Scientist: The target is a DUF6505 family protein from Thalassobaculum sp.: MKLPRVVRFDDSDSRVFEIAAEDGEWAVPGGFEFSQDSAETLVGKRRQAFANGFLGLASFGRSTFVAVASADDTVRRRLVEILADHFVDRYGAPDREAALPVAEDEVAFAADLCAEYEPGTTLAVTREIGPGGLREAFRRIAAAEPGAAQSIWSMFDEDGAFR

The starting design is a 93-residue minibinder: SELSAEELAKIELKELLSGLIKLGEYLDEYFETKDEEIKDKIKKLFYIVKIQLFNSDIIEEVDDPEEKKKLEEKFEKLREVFLSLFAGFRAAQ

Predicted structure:
């Protein structure tokens, strides 16, 4: 199976998010954190975590980027246990028995997200509050190739150029 | 005497576009040379551009809903360009 894994090359997430995830930790989308939020409560770094953040399962910090990585059943089971304990500790689950099915669903959702992509694929998330409630979109990011500067110029000159 | 939120957002878009073009130029040079000095310039510029692009809240202060929507779409396009450059840099290492 495949699961998301935090990828970083610098410290910029520490400036974007209140708590940044560490490079290489396993992650889930983590949209559940924002279930009681509205446009009025989603401000500052919390808004950024909502808008563009994956949840790291070691730090419970946020990451802008994840990469699809191969994971075995030992990793999957460990992540379910970690997330179930998190639900008990922070989200009012009455005990681990109640939390485990929800944690399994979250890890399964993360696995389903990764299933169509090759290992190493970079993923991003965008969230917004729409008329029908929370909207969440995930996408593969195509790696830029040689000629990147010219490609950028081509994309923006036709729109009245930003100079 | 003060610039409106709409005017400030347009200035920010122009600055971000310039930064992304420079990133593309450095990345093209890095593909060719694998120079550690270029790599360091890329890392520094990614940091600056990412902070400006992801920490911007000026759009939230734009009053006109139609202009706000147009600006949001342009910022999202710049975020897509940024993510593509990041993925390209990661693949080149």
């Amino acid at each position: 199976m495949k699961l998301p894994r935090v990828v970083r090359f610098d410290d910029s997430d520490s400036r974007v998010f209140e708590i940044a995830a560490e490079d290489g930790e396993w992650a889930v989308p983590g949209g559940f954190e924002f279930s009681q939020d509205s446009a009025e409560t989603l401000v500052g770094k919390r808004r950024q975590a909502f808008a563009n953040g994956f949840l790291g399962l070691a730090s419970f910090g946020r990451s802008t980027f994840v990469a699809v990585a191969s994971a075995d059943d030992t990793v999957r089971r460990r992540l379910v246990e970690i997330l179930a304990d998190h639900f008990v500790d922070r989200y009012g689950a009455p005990d681990r028995e109640a939390a485990l099915p929800v944690a399994e669903d979250e890890v399964a959702f993360a696995a389903d997200l990764c299933a169509e992509y090759e290992p190493g694929t970079t993923l991003a998330v965008t969230r917004e509050i729409g008329p029908g409630g929370l909207r969440e979109a995930f996408r593969r990011i195509a790696a830029a190739e040689p000629g990147a500067a010219q490609s950028i110029w081509s994309m923006f000159d036709e729109d009245g150029a930003f100079r | 005497s003060e610039l409106s939120a709409e005017e400030l957002a347009k200035i920010e878009l122009k600055e971000l576009l310039s930064g992304l073009i420079k990133l593309g130029e450095y990345l093209d040079e890095y593909f060719e040379t694998k120079d550690e000095e270029i790599k360091d310039k890329i890392k520094k510029l990614f940091y600056i551009v990412k902070i400006q692009l992801f920490n911007s809240d000026i759009i939230e202060e734009v009053d006109d809903p139609e202009e706000k929507k147009k600006l949001e779409e342009k910022f999202e396009k710049l975020r897509e360009v940024f993510l593509s450059l990041f993925a390209g840099f990661r693949a080149a290492q």

Where do they meet?

Colleague: Binder helix 1 lies along the target from E145 to F156. Helix 2 faces target F9, the polar stretch from D11 to R15, and T64. Helix 4 spans both regions and reaches target F65 and I141. All structures and outcomes here are computed, not measured.

Scientist: What does G24V do in binder helix 1?

Colleague: G24 grazes target A148, A149 and I152. With valine, predicted affinity falls, and the complex cannot be placed reliably. The helices probably approach too closely here for a branched side chain.

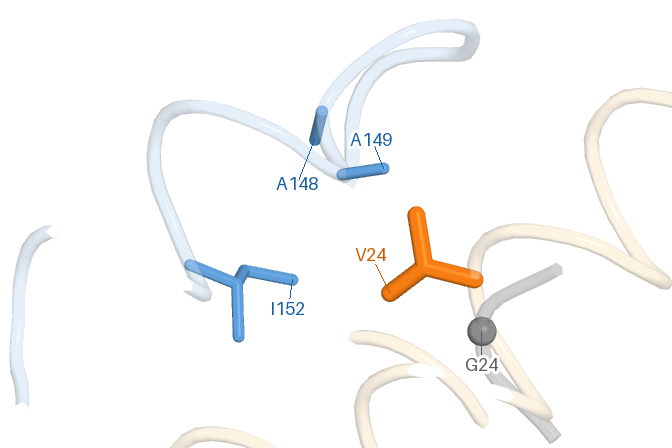
G24V is shown beside target A148, A149 and I152, with the old side chain gray, the new one orange and target residues blue. Here and below, any dashes link polar atoms that lie close in one sampled model; some don't hold up in repeat predictions, and the text doesn't count them.

Scientist: And Y47Q+G88V?

Colleague: Binder Y47 rests against target D11 and S12 and hydrogen-bonds to R15, while binder G88 skims target A143 and A144. This design comes out behind the start in the prediction. Its geometry is uncertain, so either the lost ring or the added bulk could be responsible.

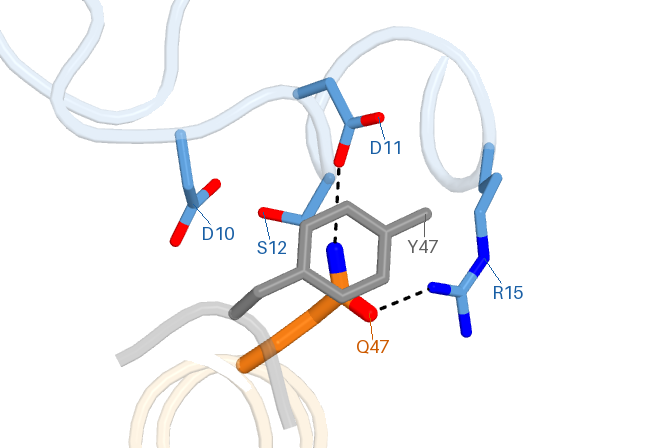
Y47Q is shown with target D10, D11, S12 and R15.

Scientist: What about L17V+F86R?

Colleague: Binder L17 touches target F156, and F86 in helix 4 sits against target V7, F9 and F65. The pair is computed to be unfavorable, with no dependable structure. Burying a charge in that oily patch is probably costly, though shortening the leucine may also matter.

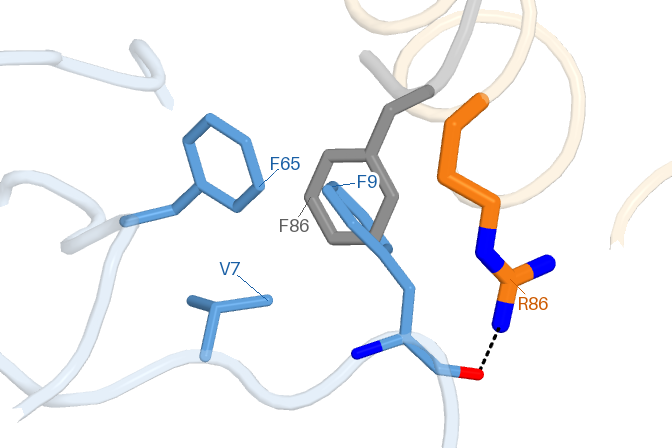
F86R is shown with target V7, F9 and F65.

Scientist: How does E76K+A87R fare?

Colleague: In helix 4, E76 forms a salt bridge with target R139, and A87 meets target A143. These swaps are predicted to diminish binding. No clear arrangement emerges, but lysine could repel R139, and arginine could crowd the space alanine occupies.

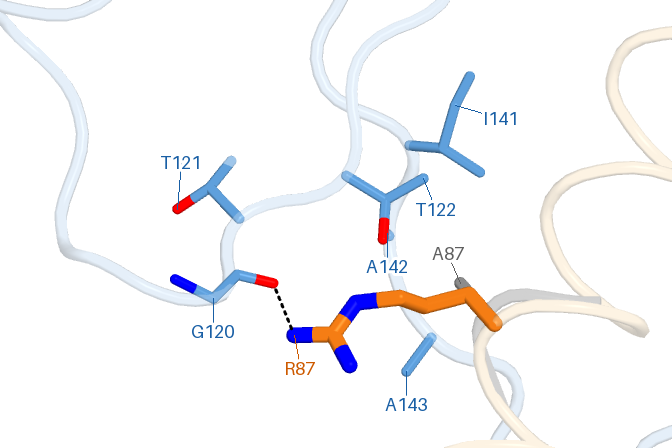
A87R is shown with target G120 to T122 and I141 to A143.

Scientist: What happens with E25Q+K50V?

Colleague: Binder E25 touches target A149. Binder K50 hydrogen-bonds to target S12 and T64 and pairs with the charge of D13. Predicted affinity falls, and the new contacts are unresolved. Valine can make none of lysine's polar bonds, a plausible cause, although E25Q may contribute.

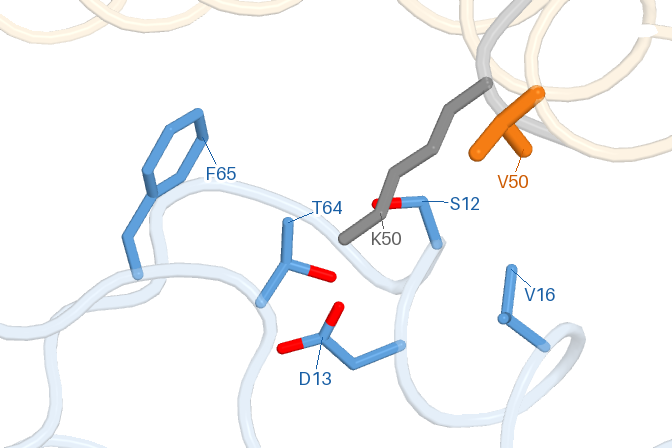
K50V is shown with target S12, D13 and T64.

Scientist: And F89L alone?

Colleague: F89, near the end of helix 4, leans on target F9. The prediction hardly moves, so the start remains the working design. Leucine still reaches F9, suggesting that this contact needs no aromatic ring from the binder.

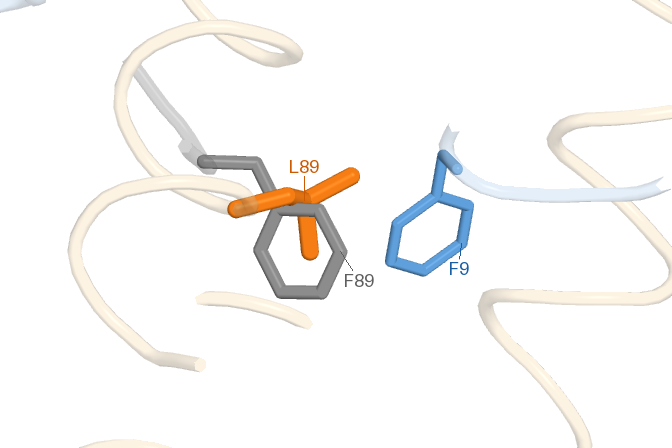
F89L is shown beside target F9.

Scientist: What does K43Y+F86E give?

Colleague: Binder K43 only brushes target F9 and D10, while binder F86 covers the patch of target V7, F9 and F65. The design comes out behind in the prediction and lacks a trustworthy structure. Designs with either charge at position 86 thus lose ground, which suggests a nonpolar preference, though each carries a second swap.

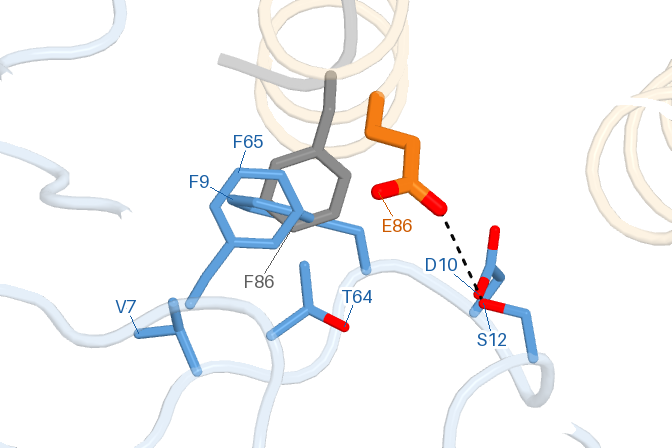
F86E is shown with target V7, F9, D10 and F65.

Scientist: What about F54Y in helix 2?

Colleague: F54 lies against target V16, N52 and T64, with a backbone hydrogen bond to Q48. Predicted affinity rises sharply, and this becomes the working design. Tyrosine makes the same contacts, so they do not explain the gain. Its hydroxyl may simply suit these partly polar surroundings.

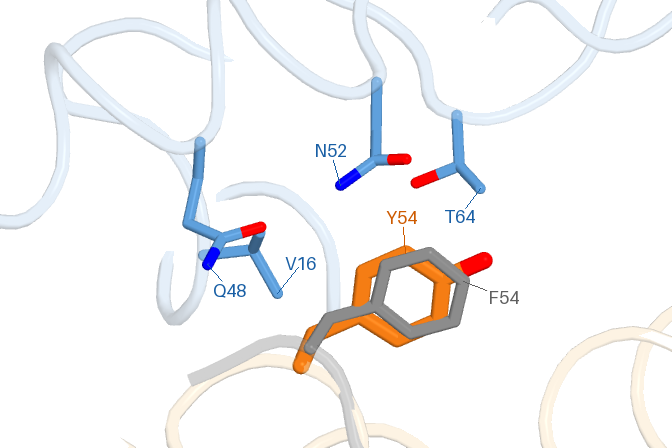
F54Y is shown with target V16, Q48, N52 and T64.

Scientist: On that background, what does L83A+F86M do?

Colleague: Binder L83 contacts target F65 and I141, and binder F86 now touches target T122 besides V7, F9 and F65. The pair is predicted to boost binding and is carried forward. Alanine retains the leucine's partners, and methionine keeps F9 and F65. Binder E76 gains a hydrogen bond to target T126 and binder E80 a salt bridge to target R139, while Y54 loses its bond to target Q48. Less bulk may let helix 4 settle more comfortably.

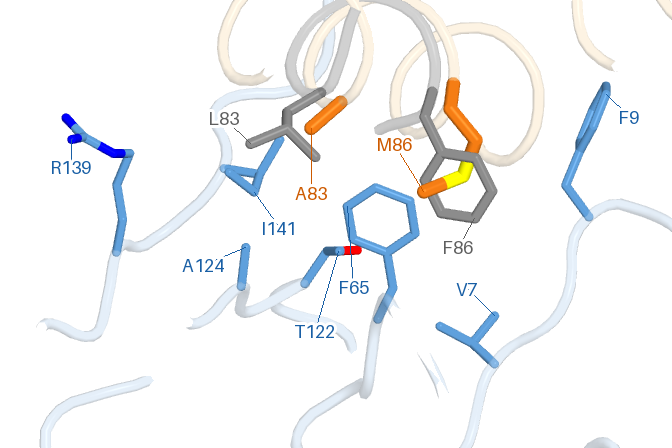
L83A+F86M is shown with target V7, F9, F65, T122 and I141.

Scientist: How about K74P?

Colleague: Binder K74 rests on target F162. The computed result is about level, and the swap is not kept. Proline has no lasting contact with the target, so the lysine's contact seems dispensable. Proline often disrupts helices, but may be tolerated this early in helix 4.

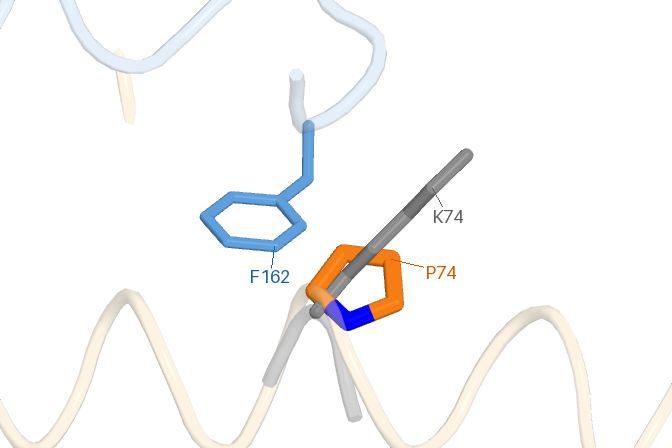
K74P is shown near target F162.

Scientist: And I51V+K74R?

Colleague: Binder I51 touches target R15, and K74 has that contact with target F162. Predicted affinity holds steady, leaving the working design as it is. Valine still meets R15, and arginine shifts to target A161. Both swaps conserve the side chain's character, which probably limits their effect.

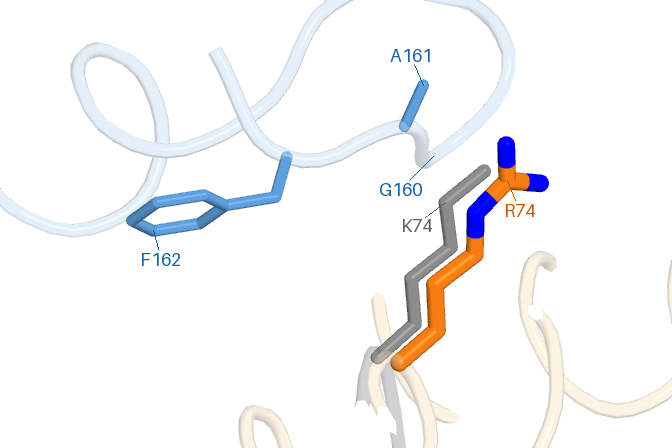
K74R is shown with target G160, A161 and F162.

Scientist: What comes of K14N+R79K?

Colleague: K14 in helix 1 makes glancing contact with target D159, as R79 in helix 4 does with target N52. The pair comes out ahead in the prediction and joins the working design. N14 only skirts target G160 to F162, but K79 lies against N52 and hydrogen-bonds to it. Binder K77 moves from target F162 to F156, and binder E80 loses its salt bridge. The new hydrogen bond is a plausible reason, but neither swap is seen alone.

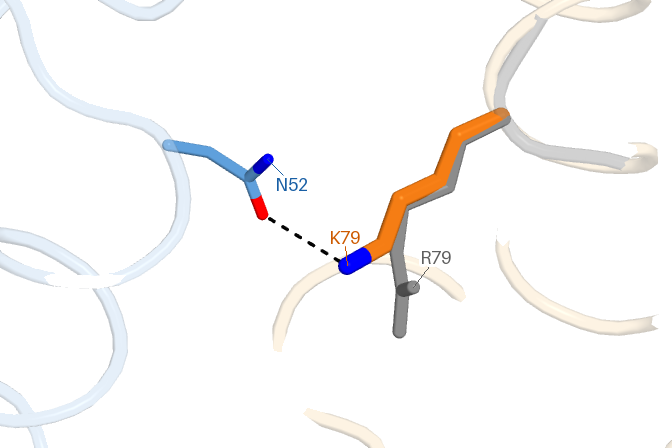
R79K is shown beside target N52.

Scientist: What about E25D+K74Q?

Colleague: Binder E25 now scarcely reaches target A149, and binder K74 just brushes target F156 and D159. The pair is computed to be roughly neutral and is set aside. Aspartate remains marginal, while glutamine meets target F162. Both positions appear to sit at a forgiving edge of the interface.

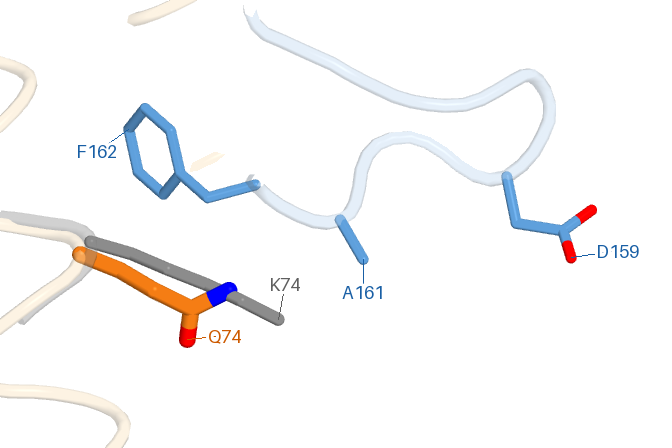
K74Q is shown with target D159, A161 and F162.

Scientist: How does K50E+M86L fare?

Colleague: Binder K50 still engages target S12, D13 and T64, and binder M86 touches target F9. Predicted affinity falls steeply. Glutamate keeps a hydrogen bond to S12 but loses T64 and the salt bridge, and brings negative charge close to target D10 and D13. Leucine makes nonpolar contact with target F9 and F65, so the charge reversal is the likelier cause, consistent with the design containing K50V.

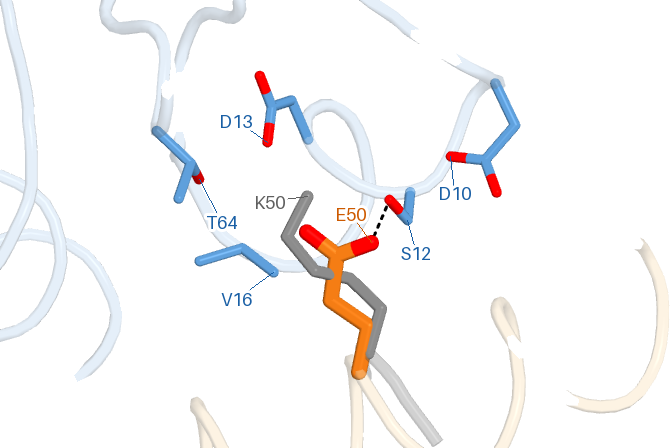
K50E is shown with target D10, S12, D13 and T64.

Scientist: And G88A+Q93E?

Colleague: Binder G88 lightly touches target A143 and A144, and the binder's terminal Q93 grazes target F9. Predicted binding is essentially unchanged, and neither swap is kept. Alanine nestles against A143 and A144, while glutamate finds no stable partner. Binder D28 and F31 lose some contact with the target between E145 and A149, perhaps offsetting any gain.

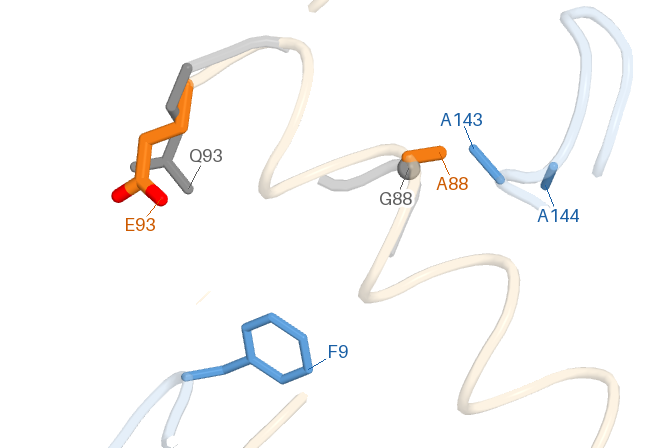
G88A+Q93E is shown with target F9, A143 and A144.

Scientist: What does R90H do?

Colleague: Binder R90 sits at the fringe of target V7, R8 and F9. The design roughly ties in the prediction, so arginine stays. Histidine settles against F9, but may add little because binder F46, M86 and F89 already contact that ring.

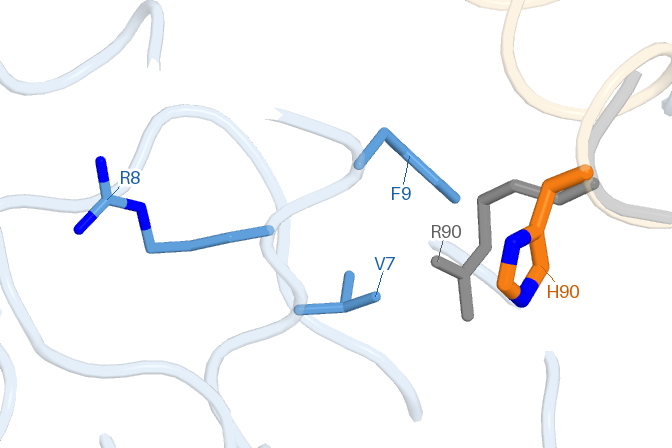
R90H is shown with target V7, R8 and F9.

Scientist: What about N14K+N55Y?

Colleague: Binder N14 lies loosely beside target G160 to F162. Binder N55 hydrogen-bonds to target Q48 and the backbone of R15, and touches V16. The pair is computed to be strongly unfavorable. The restored lysine forms a salt bridge with target D159, while tyrosine trades the asparagine's contacts for target K45. The bulky ring probably cannot fit where the small amide bonds, though reversing K14N may share the blame.

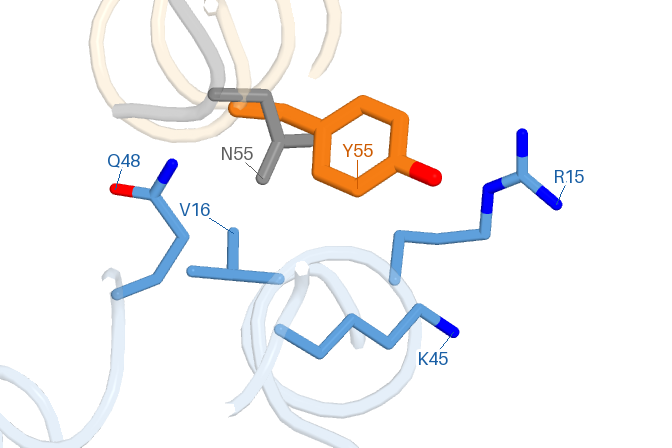
N55Y is shown with target R15, V16, K45 and Q48.

Scientist: And A83L by itself?

Colleague: Binder A83 sits against target F65 and I141. Restoring leucine is predicted to diminish binding, so alanine stays. Leucine reaches the same partners, but neighboring binder F82 loses contact with F65, even as the bond from Y54 to target Q48 and the E80 salt bridge return. This isolates a preference for alanine over leucine in this background, probably because the larger residue disturbs the fit of helix 4.

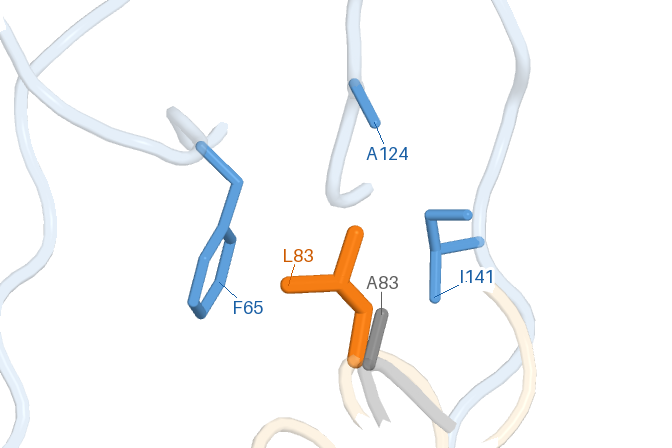
A83L is shown with target F65, A124 and I141.

Scientist: Which design is best overall?

Colleague: The working design, carrying K14N+F54Y+R79K+L83A+F86M, comes out far ahead of the start in the prediction, with a confidently modelled interface. Its sequence is: SELSAEELAKIELNELLSGLIKLGEYLDEYFETKDEEIKDKIKKLFYIVKIQLYNSDIIEEVDDPEEKKKLEEKFEKLKEVFASLMAGFRAAQ

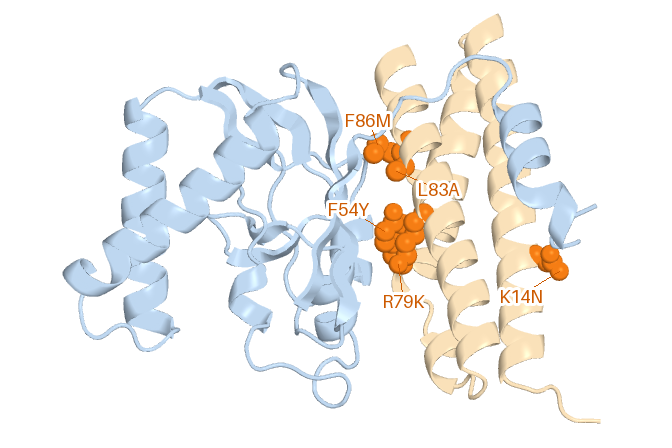
The final complex shows the target in pale blue and the binder in pale orange, with side chains that differ from the start as orange spheres.

Scientist: So what does this target want from a binder?

Colleague: In helix 2, the predictions favor tyrosine at 54, the clearest single gain. Paired swaps also point to lysine at 50 beside the target's aspartates, a small hydrogen-bonding amide at 55, and possibly tyrosine at 47. In helix 4, they favor alanine at 83 against target F65 and I141, with nonpolar side chains at 86 and 89 around target F9. Lysine at 79, reaching target N52, is favored together with asparagine at 14.

The modelled interface also rests on binder D28 hydrogen-bonding to the target backbone from G147 to A149, binder S84 doing so at target A142 and A144, and nonpolar binder L17, I21, L78, V81 and L85 covering the target helix from I152 to F156. No swap isolates their contributions.

Binder position 74 tolerates varied side chains, and 90 accepts histidine. The predictions argue against valine at 24 and leucine at 83 and, less directly, against negative charge at 50, a large ring at 55, either charge at 86, and positive charges at 76 and 87 together.